The surface covered by the starting minibinder was a strand edge and an adjoining hydrophobic patch on the cell shape determination protein CcmA from Bacteroidota. All structures and binding outcomes described here were computed, not measured.

Target sequence: MAKIYSEHETNAINIIGIGTQITGDVKSNSDIRVDGSLTGKLITKGKVVIGESGKVNGEINCKNSDVEGTIEGKIKVTELLSLKTKAKIKGDIIAAKLAIEPGCQFSGNCDMNAGSQTNEETIIQNDKTAKPEIGAK

Starting binder: GRPYEDVDLTGAYEDPAAVAREIVARLARLPPQPVYVRGPPGMNPDFDLKKAKSPAERRRLLDNMRKFLEIMLEAARQ

Structure prediction before any mutation:
């Protein structure tokens, strides 16, 4: 019988709570939620959630991110960056995929071609005939 | 033509990807110029085509613009 538990849920949540201020770098392998303030670098292999009260001034590097709060600086997301209605971003976005909600604010540069995906499977010209190919990429 | 291109993103479009491709294709046939986007307040992406130093870089910048316009058009459908 397969287990139902996920160890990621018990180990994966780090919360910088409202009223907390960090100056410096945060490195983790886990998901991180920011409801407070961070000045510096936030680097994780997991997901970053910037809550509505959260503010990051500096750099974020993560796999996926949901942003409801404020980022000033650079955010690099190797998969999906989702900007919610109250999000405010000033600076640089690097993301393989980007989703936005109406109402969010962004000023700066966005690079969606620097993601880690190879282009031989994500070519868009139409719905691709789904023909598998043998050989070079 | 005017010295800029006016892009209206406040409407609803049935095929955001196709519209984004058409807009960028039109811009690619023009000299580099400012693009004014009429859409949700607060969206001010920086698309500076004059910074491209090669045809490959220009194509990359136009492709970035196409992707971002598609996302804005999709949001406008909400």
């Amino acid at each position: 019988m397969a287990k139902i538990y996920s160890e990621h849920e018990t180990n994966a949540i780090n919360i910088i709570g409202i009223g907390t201020q960090i100056t410096g770098d945060v490195k983790s392998n886990s998901d991180i939620r920011v409801d407070g303030s961070l000045t510096g670098k936030l680097i994780t292999k997991g997901k970053v959630v910037i809550g509505e009260s959260g503010k990051v001034n500096g750099e974020i590097n993560c796999k996926n991110s949901d942003v409801e709060g404020t980022i000033e600086g650079k955010i690099k997301v190797t998969e999906l960056l989702s900007l919610k209605t109250k999000a405010k971003i000033k600076g640089d976005i690097i993301a393989a995929k980007l989703a936005i909600e109406p109402g969010c604010q962004f000023s700066g540069n966005c690079d969606m071609n620097a993601g880690s995906q190879t282009n031989e499977e994500t070519i868009i010209q139409n719905d691709k005939t789904a023909k598998p190919e043998i050989g070079a990429k | 033509g005017r010295p800029y291109e006016d892009v209206d993103l406040t409407g609803a479009y049935e095929d955001p990807a196709a519209v984004a491709r058409e807009i960028v294709a039109r811009l690619a046939r023009l000299p580099p110029q400012p693009v004014y986007v009429r859409g949700p307040p607060g969206m001010n992406p920086d698309f500076d085509l004059k910074k491209a130093k090669s045809p490959a870089e220009r194509r990359r910048l136009l492709d970035n613009m196409r992707k971002f316009l598609e996302i804005m058009l999709e949001a406008a459908r909400q």

Binder residues G42, N44 and D46 paired with the backbone of target F106 and G108. The binder's second helix covered target L98, I100 and M112 and made polar contacts with D111 and N113. All substitutions below were in the binder.

The first mutant, I71L, altered a helix residue that touched target L98, I100 and M112. This form was predicted to grip the target more tightly and became the best design so far. Leucine kept L98 and M112 but left I100 as the pose shifted, so the gain may have reflected better seating of the helix.

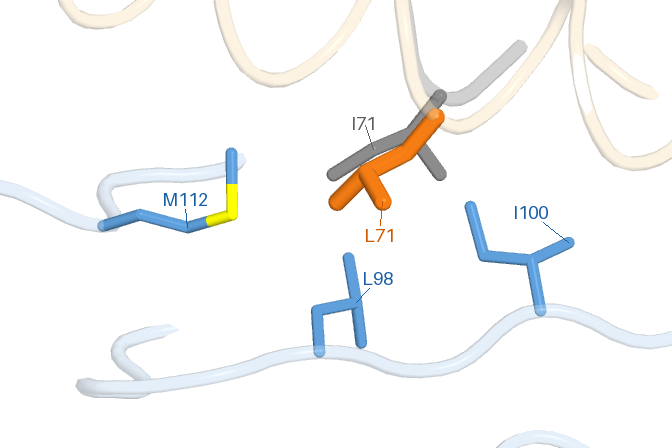
I71L beside target L98, I100 and M112, with the old side chain gray, the new one orange and target residues blue. Here and below, any dashes link polar atoms that lie close in one sampled model; some don't hold up in repeat predictions, and the text doesn't count them.

K67M+F68V+A75N changed three helix residues: K67 hydrogen-bonded to target N113, F68 lay against L98, I100, F106, C110 and M112, and A75 touched I100. The computed outcome for engagement was a large loss. No reliable pose emerged; thinner hydrophobic packing was a plausible cause, though no single substitution could be blamed.

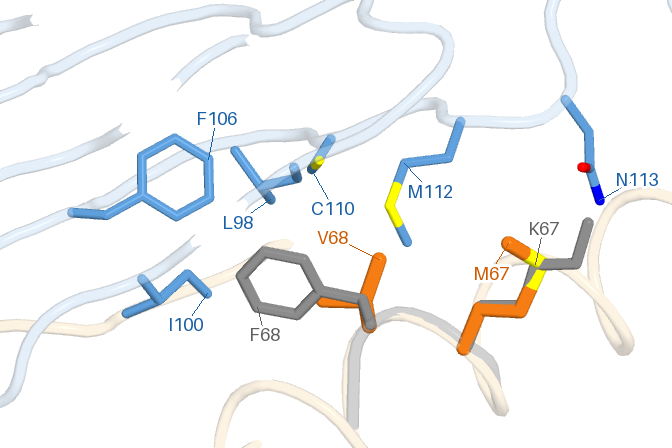
F68V and K67M near target L98, I100, F106, C110, M112 and N113.

G42A added a methyl group to a loop residue whose backbone bonded to that of target F106. Here, predicted binding got much worse. The complex could not be placed with confidence, perhaps because the loop needed a backbone conformation unfavorable for alanine.

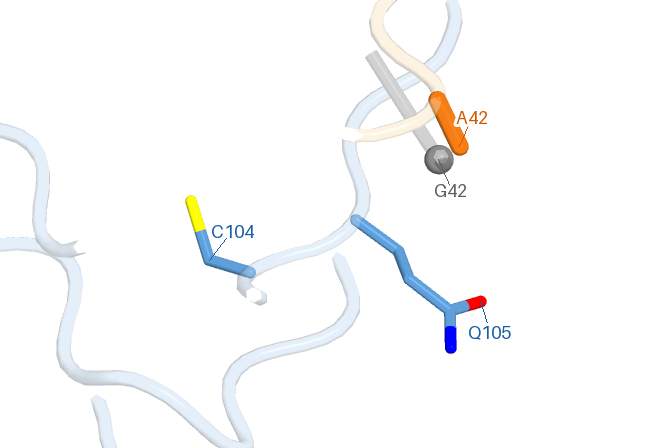
G42A beside target C104 and Q105, overlaid on the earlier pose.

P45M+R59N replaced a strand proline resting on target F106 and a helix arginine with no lasting target contact. Introduced together, they were a major setback for modelled binding. The pose became uncertain, possibly because proline had shaped the pairing strand.

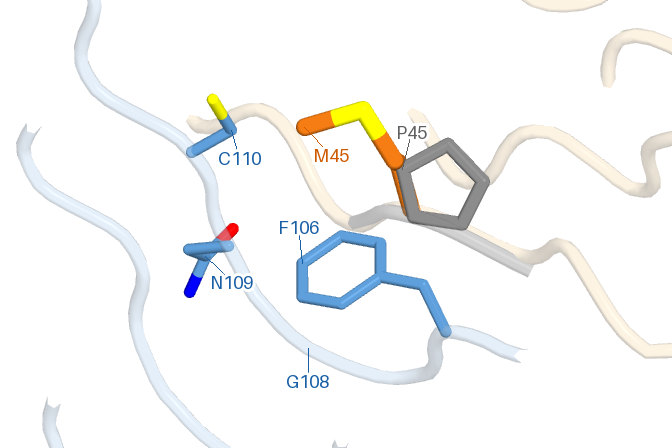
P45M near target F106, G108, N109 and C110.

In M43Q+D63E+A75S, the original strand methionine touched target C104 and F106, while on the helix the aspartate bonded to N113 and the alanine met I100. The combination greatly hindered predicted binding. It gave no dependable structure; making two nonpolar contacts polar may have been costly.

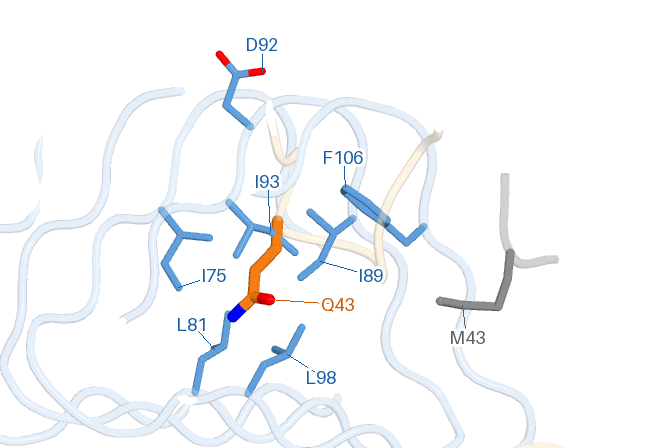
M43Q with target residues including L98 and F106.

M43K+F68I altered the same methionine and the phenylalanine at the center of the hydrophobic contact. This form was expected to grip far less tightly. No pose was convincing, and either a charge beside target F106 or the missing ring could have contributed.

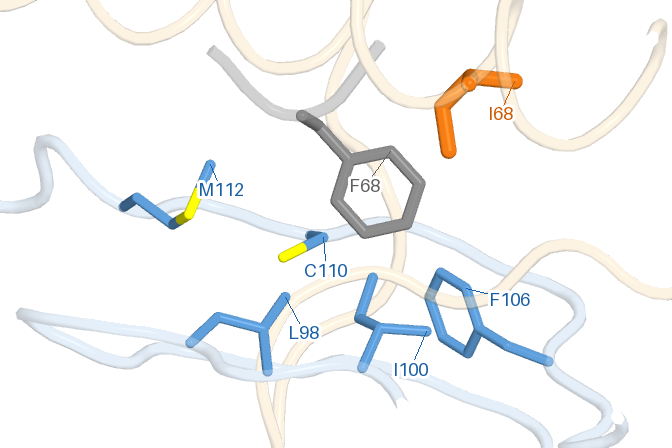
F68I overlaid on the earlier pose, among target L98, I100, F106, C110 and M112.

F68I alone removed the ring spanning target L98, I100, F106, C110 and M112. The predicted outcome was a loss, though milder than with M43K included. In a shifted pose, isoleucine reached only C110 and M112, suggesting that the patch needed the breadth of an aromatic ring.

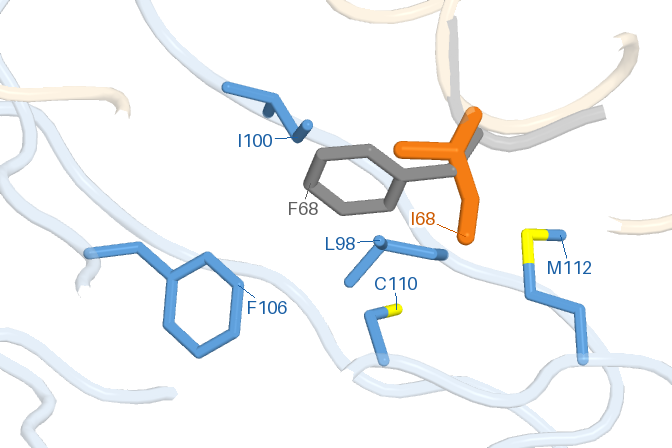
F68I among target L98, I100, F106, C110 and M112.

K67R+L71S changed the lysine bonded to target N113 and the leucine against L98 and M112. With this pair, computed binding got much worse. No trustworthy pose remained, and small, polar serine probably covered the hydrophobic patch poorly, although its effect was not isolated.

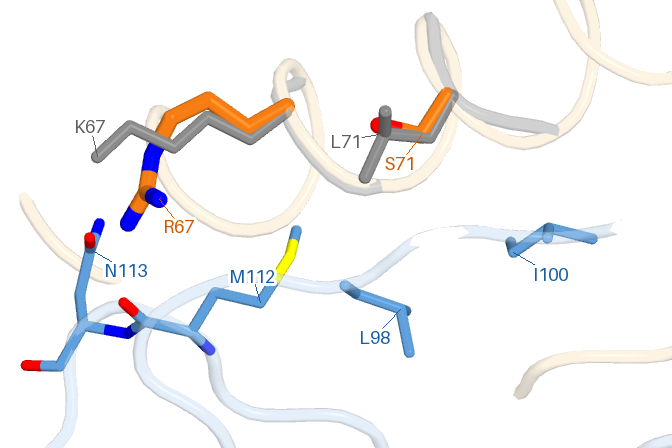
L71S and K67R near target L98, I100, M112 and N113.

R60Y+A75G replaced a helix arginine that formed a salt bridge with target D111 and bonded to the N113 backbone, along with the alanine on I100. In this binder, the pair was a severe setback for predicted binding. The pose was unresolved; both the lost charge pairing and a helix loosened by glycine were plausible causes.

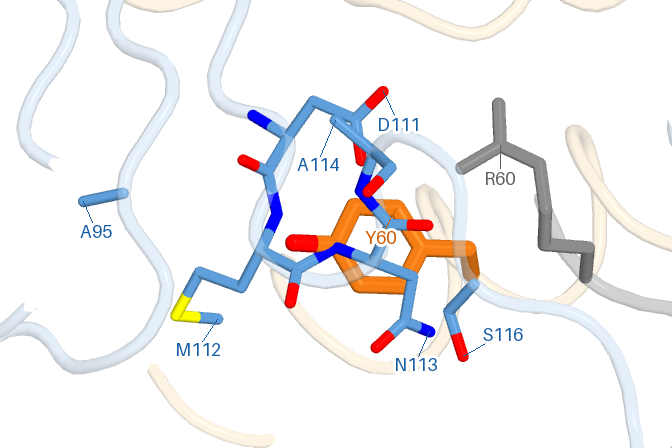
R60Y near target D111, M112 and N113.

D48F put an aromatic ring on the pairing strand, where aspartate had no persistent target contact. It strongly hindered modelled binding. No reliable pose resulted, and the contacts did not explain why.

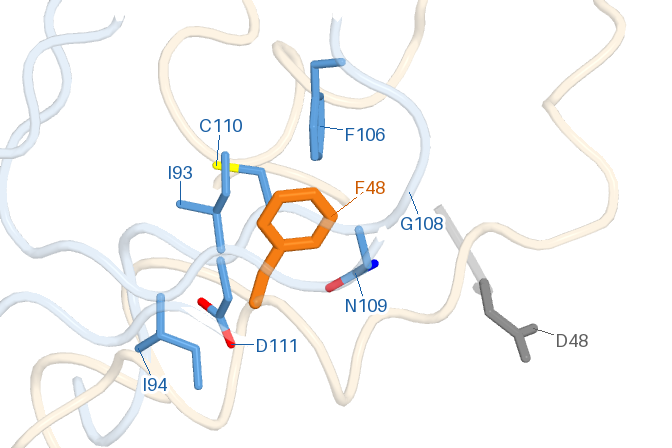
D48F near target G108, N109, C110 and D111.

K53R+N64F changed a loop lysine without a steady target partner and a helix asparagine bonded to the backbone of target C110 and M112. This form was predicted to hold the target far more weakly. Its placement was uncertain, but phenylalanine's inability to make those side-chain hydrogen bonds offered a likely reason.

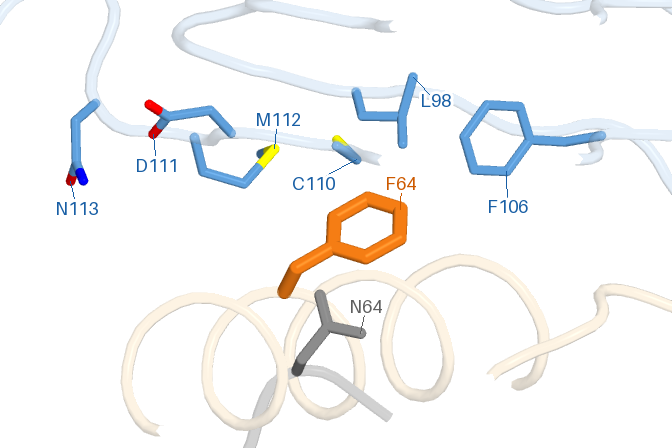
N64F beside target C110, D111, M112 and N113.

K53Y+R59Y exchanged two basic residues, in a loop and the second helix, neither in regular contact with the target. The computed outcome for engagement was a large loss. There was no credible pose, and no lost contact to account for it.

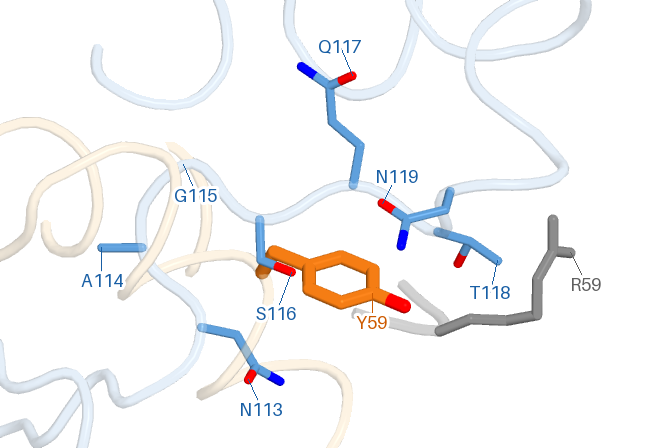
R59Y near target N113 through N119.

K50R+L71I altered a loop lysine with no stable target contact and reverted the leucine on target L98 and M112. In this case, predicted binding got worse. R50 found no partner, and I71 regained target I100, but the pose shifted and binder D46 lost a backbone hydrogen bond to target N109. As with the first mutant, leucine appeared to seat the binder better.

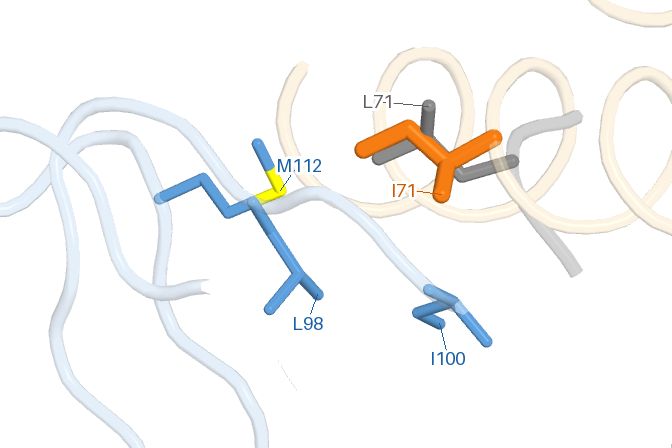
L71I beside target L98, I100 and M112.

A12K+G42N changed a loop alanine lacking steady target contact and the glycine paired with target F106. Introduced together, they were a large improvement for modelled binding and joined I71L in the best design so far. The pose shifted, and N42 kept the backbone bond while touching target Q105; K12 made no consistent contact. Asparagine adopts glycine-like backbone conformations more readily than alanine, which could explain the contrast with G42A, but neither substitution could be credited alone.

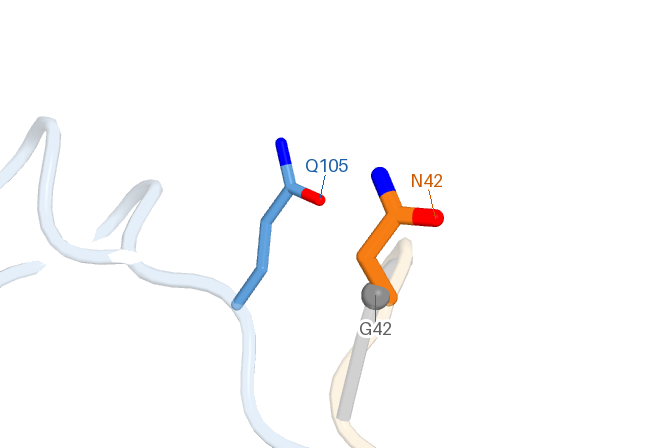
G42N beside target Q105.

E5L+I23L+N42G replaced a first-strand glutamate with no steady target partner, a first-helix isoleucine touching target I134, and the asparagine against Q105. For this binder, the set helped predicted binding and was carried forward. L5 met target I134 and A136, L23 stayed on I134, and G42 gave up Q105 but kept its bond to F106. Elsewhere, binder Y4 paired with the target K137 backbone, V19 met target P132, and R60 bonded to the target N113 backbone. Added hydrophobic packing around I134 may have outweighed any cost of losing the asparagine.

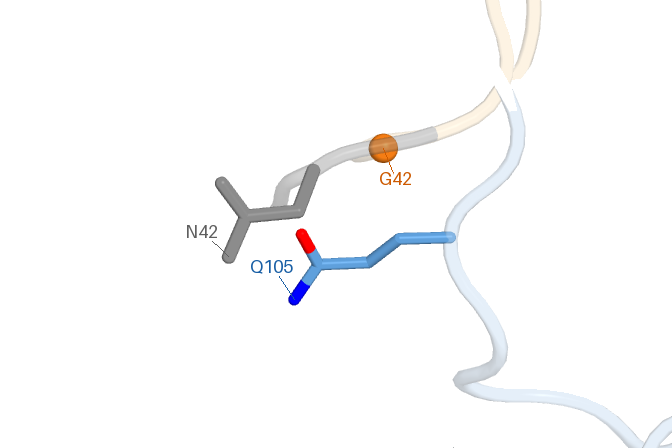
N42G beside target Q105.

R38P placed proline in the binder's second strand, where arginine had no sustained target contact. This form was expected to grip far less tightly. No dependable pose emerged, perhaps because proline, lacking a backbone amide hydrogen, disrupted the binder's own sheet.

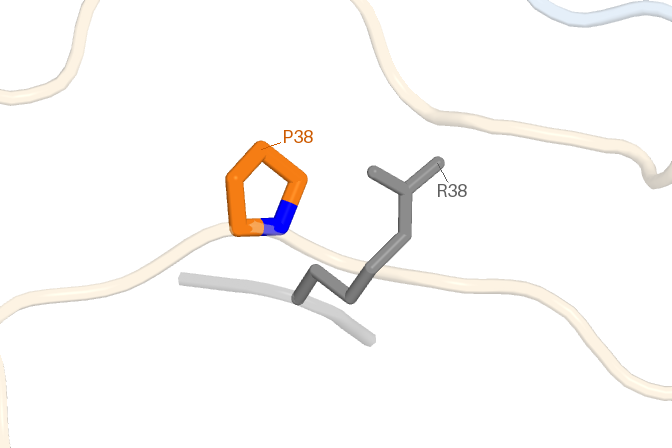
R38P, with no target residue close enough to be drawn.

The best design overall carried E5L+A12K+I23L+I71L and was predicted, with a confidently modelled interface, to bind far better than the start.

Final binder: GRPYLDVDLTGKYEDPAAVARELVARLARLPPQPVYVRGPPGMNPDFDLKKAKSPAERRRLLDNMRKFLELMLEAARQ

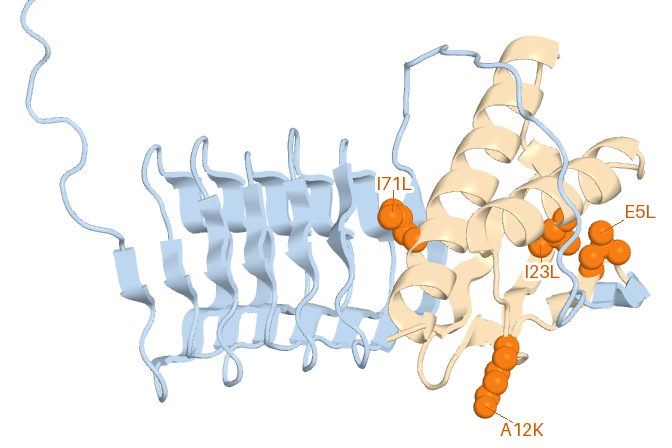
The final complex, with the target pale blue, the binder pale orange and side chains differing from the start as orange spheres.

The predictions favored a binder that paired with two target strands: binder G42, N44 and D46 along target F106 to G108, and binder Y4, D6 and D8 along target E133 to K137. Nonpolar side chains flanked both pairings. Binder M43 and P45 lay on target F106; aromatic F68, leucine at 71 and small A75 covered the patch around target L98, I100 and M112; and leucines at 5 and 23 met target I134. The polar rim, from target C110 to N113, appeared to suit a positive charge at binder position 60 and a hydrogen-bonding amide at 64, although these and several other preferences rested on combined substitutions.

Binder position 42 accommodated glycine or asparagine. The predictions disfavored alanine there, isoleucine at 68, phenylalanine at 48, proline at 38, and combinations that made the hydrophobic contacts polar. Even positions without a steady target contact were not always free to change.